# Nanobody swaps against a Porticoccaceae glutaredoxin family protein

Target, a glutaredoxin family protein from unclassified Porticoccaceae (possibly one domain of it): MRTAVLYIGTACHLCDFAKKILEPIFESKEWDLKKVNINTSDTLREKYGNSIPVVSFPSGKEKGWPFTESQIRDLVKSEDESIYN

Starting nanobody: EVQLVESGGGLVQPGGSLRLSCAASGFSSGIVFMAWFRQAPGKEREGVSGIFINTGTTYYADSVKGRFTISSDNAKNTVYLQMNSLRPEDTAVYYCARYEVRPGSGGGNDIYEYWGKGTLVTVSS

In silico complex, binder last:
């Protein structure tokens, strides 16, 4: 139902840590976390090439590295609250 | 220019301990994340542990939680990986990486990545 997108790259070792931070949070909130490799699109490479990992929310909000568990939990809460408005 | 030098690798028996060090030079400002990765023969490089230098916040792979501890000595620009209760599956080349976050030209952050040459850890009886 609610889906966040984590933009990653083929040789992005930092994305390994991003996944470790994000996956438990989204699983616990019953959100889906889709991983998208930016190398599949020229547009994505241009937009995100030097800034991955980046997580994107349904509202269009984005959070790039660095992010912490508390920052991501706060963003998820904000997205859930916007659904009730 | 940032340079990273790892040390502390070697041969150790199962159950033993080693402490790896990563000394950084060429300091720059901003948010800094330093991490240890490892690569065993025939396997992909994997994240082991990381630390935000500015806050001290740490992260660990599930396979090493409770056995490995990352720490930093910011006065020496050095991070450490204390590896306890070592197992044969911990055998790998361990690499130090440094990620510096800077404002990007496109309105987001740019992430600059630096690597050391690696240090070999062998866990064998």
């Amino acid at each position: 139902m609610r889906t966040a997108v984590l933009y990653i790259g083929t040789a992005c070792h930092l994305c390994d840590f991003a996944k470790k931070i994000l996956e438990p949070i989204f699983e616990s909130k019953e959100w889906d976390l889709k991983k998208v490799n930016i190398n599949t699109s020229d547009t994505l490479r241009e937009k995100y090439g030097n800034s991955i990992p980046v997580v994107s929310f349904p509202s269009g909000k984005e959070k790039g590295w660095p992010f912490t568990e508390s920052q991501i939990r706060d963003l998820v809460k904000s997205e859930d609250e916007s659904i009730y408005n | 220019e940032v340079q990273l030098v790892e040390s502390g690798g070697g041969l150790v028996q199962p159950g033993g301990s080693l402490r790896l060090s990563c000394a950084a030079s060429g300091f720059s400002s901003g948010i800094v994340f330093m991490a240890w990765f490892r690569q065993a023969p025939g396997k992909e490089r994997e994240g082991v542990s990381g630390i935000f230098i500015n806050t001290g916040t740490t992260y660990y792979a599930d396979s090493v939680k409770g056995r490995f501890t990352i720490s930093s000595d910011n006065a020496k620009n050095t991070v450490y990986l204390q590896m306890n209760s070592l197992r044969p599956e911990d055998t790998a080349v361990y690499y130090c990486a440094r990620y510096e976050v800077r404002p990007g030209s496109g309105g987001g952050n740019d992430i600059y990545e630096y690597w050391g040459k690696g240090t070999l850890v062998t866990v064998s009886s």

The site combines the target's helical residues H13, L14, F17 and I21 with loop residues including N50, W65 and P66. At the start, nanobody F33 sits against target L14, F17 and W65, while the framework covers H13 and CDR3 reaches N50.

All structures and binding outcomes here come from computation, and none has been measured. Numbering runs sequentially along each chain rather than by an antibody scheme. Every swap is in the nanobody and is made on the baseline, the best design so far.

## F33V + V101Y

This design ranks far lower than the start. F33 in CDR1 lay against target L14, F17 and W65, and V101 in CDR3 against P66. The variant has no reliable pose, so either the lost ring or the added bulk could be responsible.

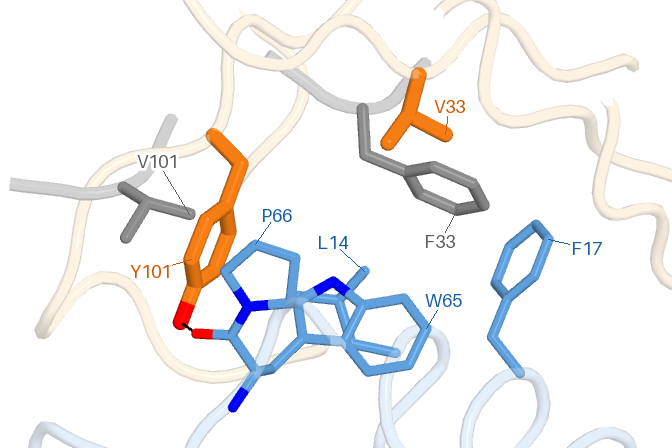
F33V + V101Y near target L14, F17, W65 and P66, with old side chains gray, new ones orange and target residues blue. The close-ups each come from a single predicted structure, whose polar contacts are dashed; only those that persist from model to model count as bonds in the text.

## F33Y + F52Y

The pair is predicted to impair binding severely. Each ring gains a hydroxyl, including F52 in CDR2, which rested on target W65 and P66. No dependable pose emerges, perhaps because polar groups are costly to bury on this greasy surface.

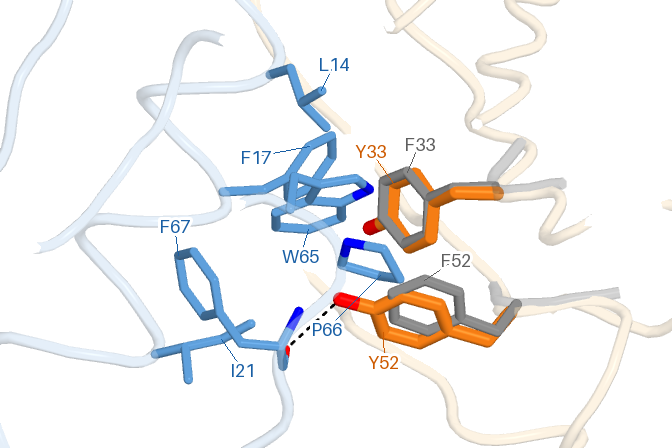
F33Y + F52Y beside target L14, F17, W65 and P66.

## N109Y + E113Q

The modelled interaction gets much weaker. Both CDR3 residues only grazed the target, N109 around S51 and W65, and E113 at H13. Such light contacts do not explain why the model can no longer place the nanobody.

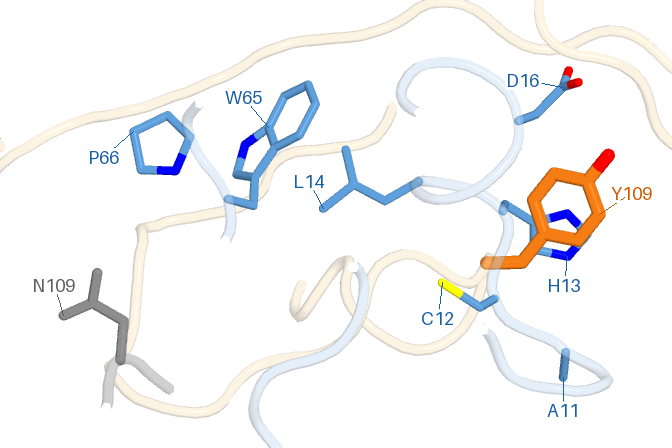
N109Y, overlaid on the baseline pose, near target H13, L14, W65 and P66.

## F33V + E113R

By the model, this design is far less likely to bind, and its pose is unresolved. The charge reversal near target H13 may contribute, but two failures now share F33V, suggesting that valine cannot fill the space among L14, F17 and W65.

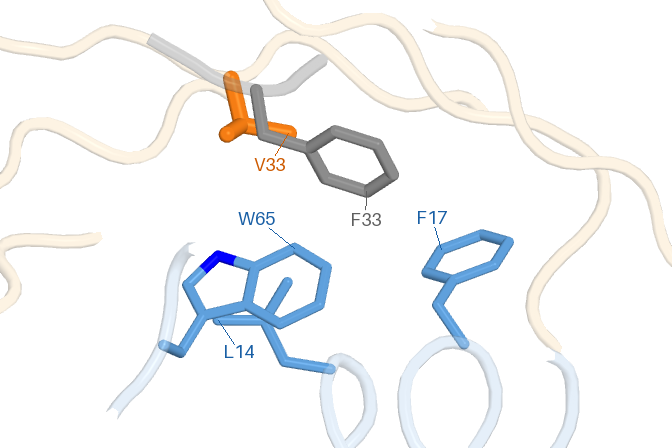
F33V with target L14, F17 and W65.

## Y59Q + D110F

The ranking is essentially unchanged. In CDR2, glutamine keeps Y59's contact with target I21, adds packing on F17 and hydrogen bonds to its backbone. In CDR3, F110 leans on N50, which aspartate only brushed. The extra contacts bring no net gain, and the start remains the baseline.

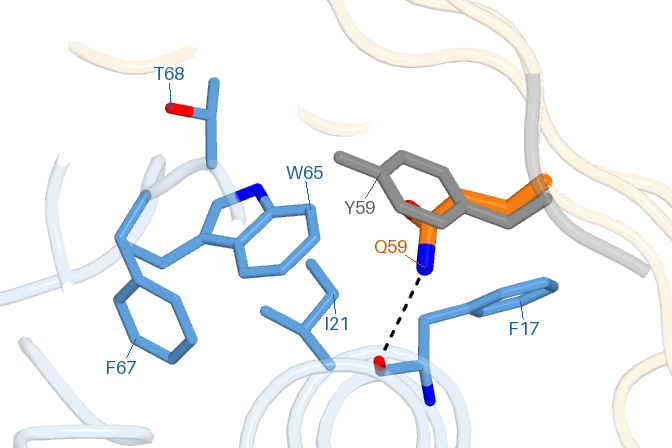
Y59Q among target F17, I21, W65 and F67.

## F52V + R102Y

This design ranks far higher and becomes the baseline. Valine gives up F52's packing on target W65 and only skims P66, and nanobody I111 also loses its packing on W65. However, nanobody Y59 now lies against F17 and W65 and hydrogen bonds to the F67 backbone. The smaller residue plausibly lets Y59 settle in. CDR3 position 102 has no lasting contact before or after, though an indirect contribution remains possible.

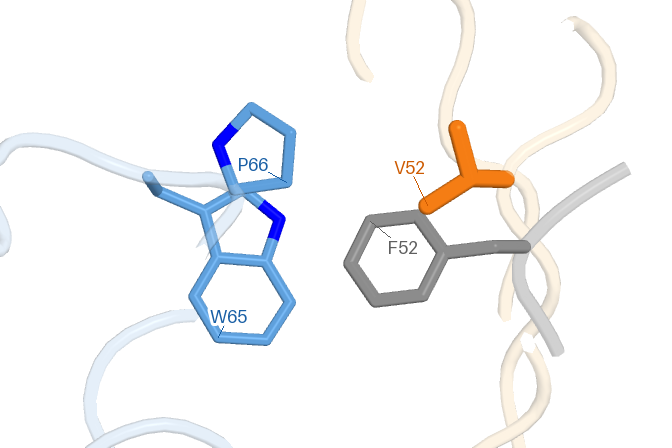
F52V next to target W65 and P66.

## V101M + N109Y

Predicted binding holds about level, so neither swap is kept. Methionine packs on target W65 and P66, which V101 now only skimmed, and nanobody V52 closes onto P66. Tyrosine forfeits the hydrogen bonds N109 makes in this baseline, to S51 and to the W65 backbone. A gain and a loss may be cancelling.

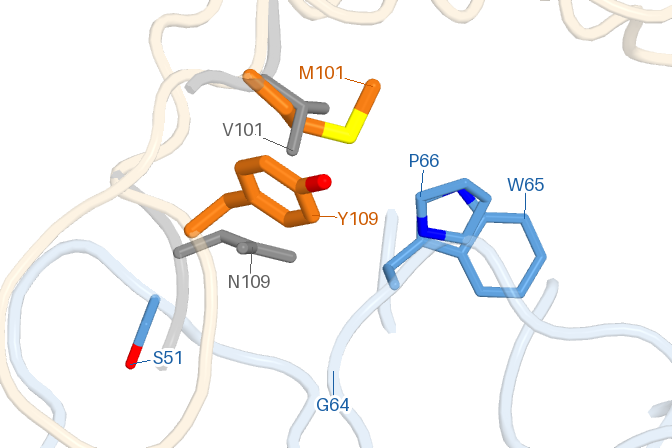
V101M + N109Y with target S51, G64, W65 and P66.

## Y99N + I111L

These CDR3 swaps rank much lower. N99 still meets target L14, but offers a small polar group in place of a ring. L111 loses isoleucine's packing on L14 and its backbone hydrogen bond with N50. Together they probably leave L14 poorly covered and the loop less well anchored.

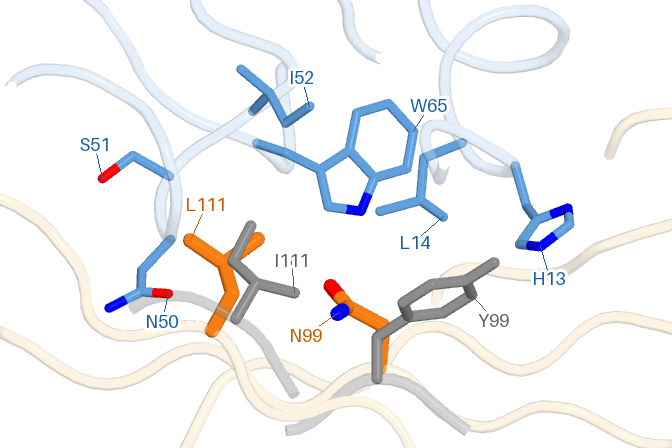
Y99N + I111L around target H13, L14, N50 and W65.

## F33L + N109D

The model predicts a large loss of binding and finds no trustworthy pose. Leucine is hydrophobic but lacks the flat face F33 presents to target L14, F17 and W65. Aspartate lacks the side-chain donor that N109 can offer the W65 backbone. Either could matter.

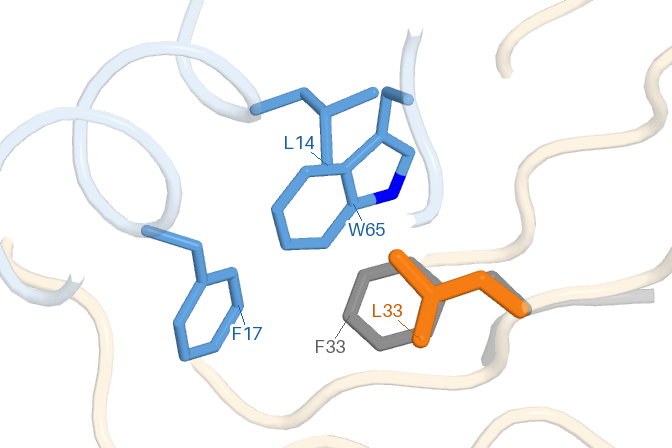
F33L facing target L14, F17 and W65.

## V52I + Y99H

This design ranks lower. I52 rests more fully on target P66 than valine did, and H99 retains the contact with L14, so the contacts alone do not explain the drop. As with asparagine, a smaller, more polar residue at 99 may suit L14 less well than tyrosine.

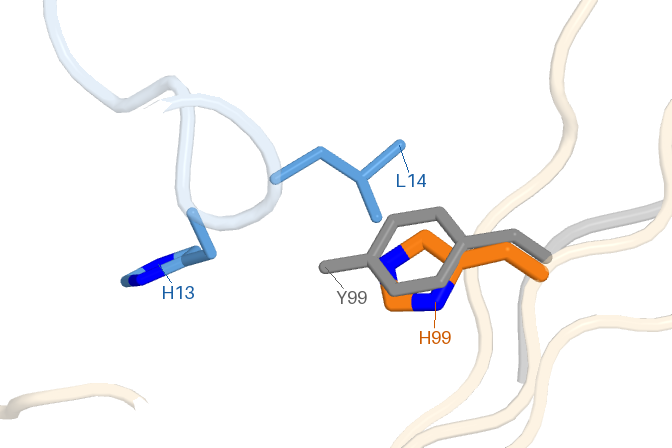
Y99H beside target H13 and L14.

## F33Y + Y59F

Binding becomes far less likely by the model, with no settled pose. F33Y again brings a hydroxyl to the patch of target L14, F17 and W65. Y59F removes the hydroxyl that presumably bonds to the F67 backbone. The two effects cannot be separated.

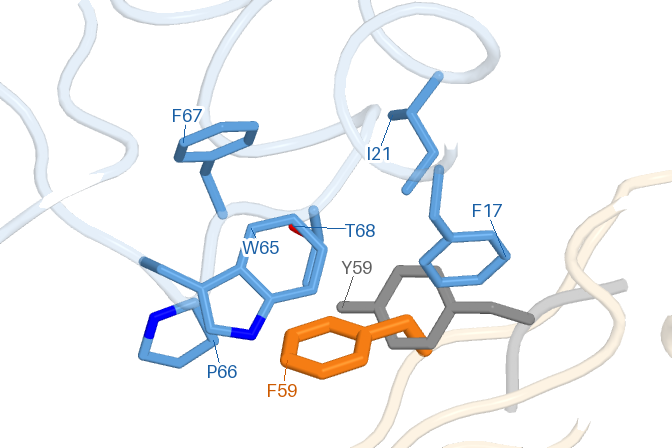
Y59F with target F17, I21, W65 and F67.

## V101M + G104I

The modelled interaction gets stronger, and both swaps join the baseline. M101 again spans target W65 and P66, and nanobody V52 again closes onto P66, this time with N109 in place. I104 in CDR3 lightly touches S51, where glycine had no lasting contact. Methionine's reach is the likelier explanation, although it is not tested alone.

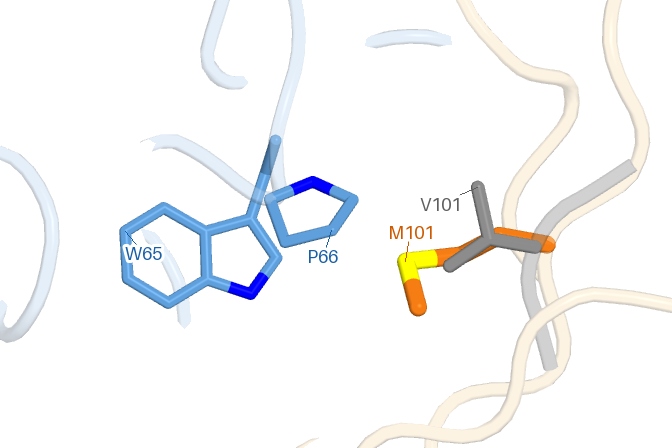
V101M over target W65 and P66.

## M101L + N109L

The two leucines are predicted to impair binding. L101 keeps target W65 but no longer reaches P66. L109 preserves the bond from its own backbone to S51, but loses the one to the W65 backbone, which a hydrocarbon side chain cannot make.

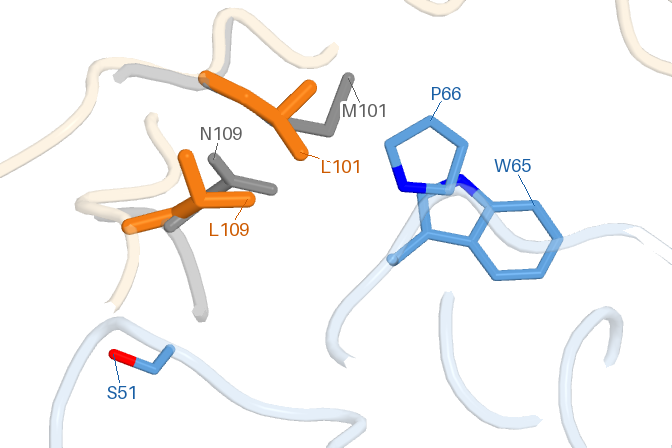
M101L + N109L near target S51, W65 and P66.

## G108T

This single swap ranks higher and is carried forward. Glycine made no consistent contact, whereas threonine rests on V54 in a target strand. Neighbouring nanobody G107 also gains a backbone-to-backbone hydrogen bond with target G64. The branched side chain may both supply packing and steady this stretch of CDR3.

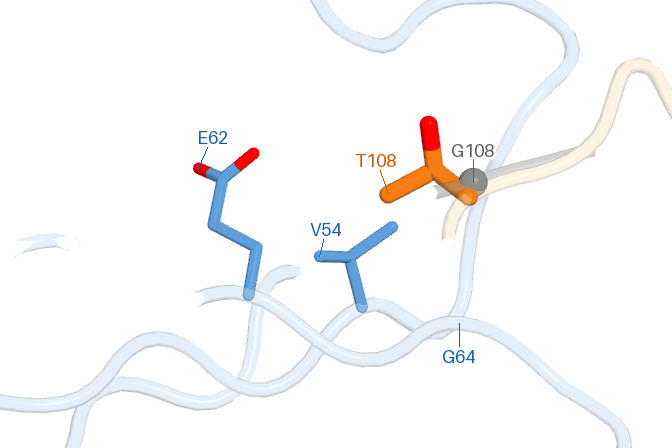
G108T with target V54, E62 and G64.

## F33L + G50N

The design ranks far lower and cannot be placed reliably. F33L again removes the ring from target L14, F17 and W65. G50 in CDR2 just touched F17, so asparagine there might add crowding.

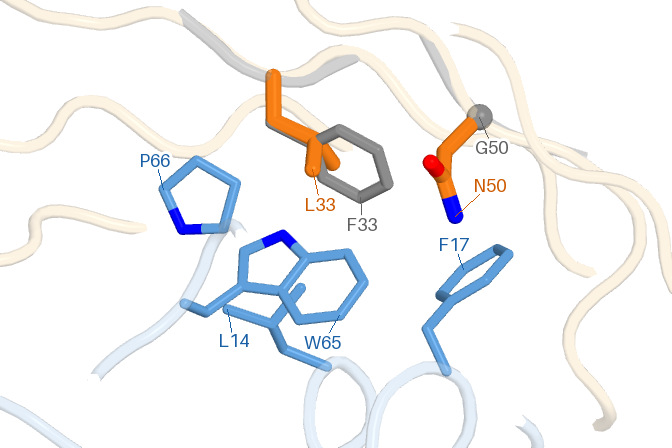
F33L + G50N, overlaid on the baseline pose, near target L14, F17, W65 and P66.

## G30R + M101I

The modelled interaction is about as strong as before, and the baseline stays. CDR1 position 30 has no stable target contact with either residue. I101 keeps target P66 but loses W65. Elsewhere, nanobody T108 gains packing on E62, while G47 loses its backbone hydrogen bond to K20 and I111 its packing on S51. These shifts may roughly balance.

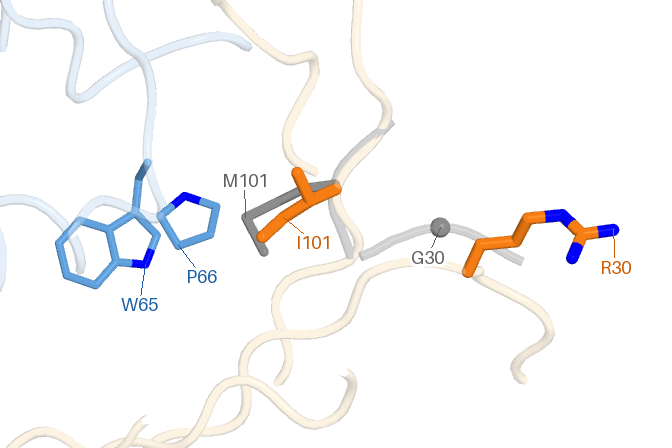
G30R + M101I, with target W65 and P66.

## The resulting nanobody

The best design overall carries F52V + R102Y + V101M + G104I + G108T. It ranks far higher than the start, and its predicted interface is confident.

Final nanobody: EVQLVESGGGLVQPGGSLRLSCAASGFSSGIVFMAWFRQAPGKEREGVSGIVINTGTTYYADSVKGRFTISSDNAKNTVYLQMNSLRPEDTAVYYCARYEMYPISGGTNDIYEYWGKGTLVTVSS

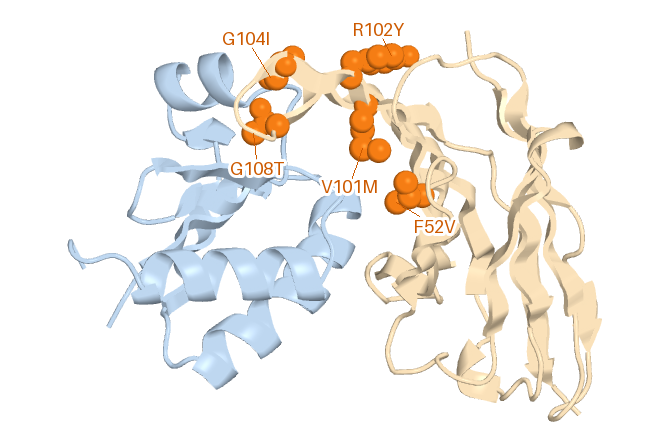
The whole final complex, with the target pale blue, the nanobody pale orange and side chains that differ from the start as orange spheres.

## What the target wants

The predictions favor hydrophobic cover for target L14, F17, W65 and P66, edged by hydrogen bonds to the target backbone. Nanobody F33 appears central: every design with valine, leucine or tyrosine there ranks far lower, though each also carries a second swap. Y99 and I111 cover L14, while framework F37, R45 and W115 surround H13.

Around target W65 and P66, the favored arrangement is a compact valine at nanobody position 52, a tyrosine at 59 that both packs and hydrogen bonds, and a long, flexible methionine at 101. Further along CDR3, N109 supplies a donor for the W65 backbone, and T108, the only swap tested alone, reaches V54.

The model argues against replacing F33, putting smaller polar residues at 99, or giving up the hydrogen bonds at 109 and 111. Added contacts alone do not guarantee a higher rank.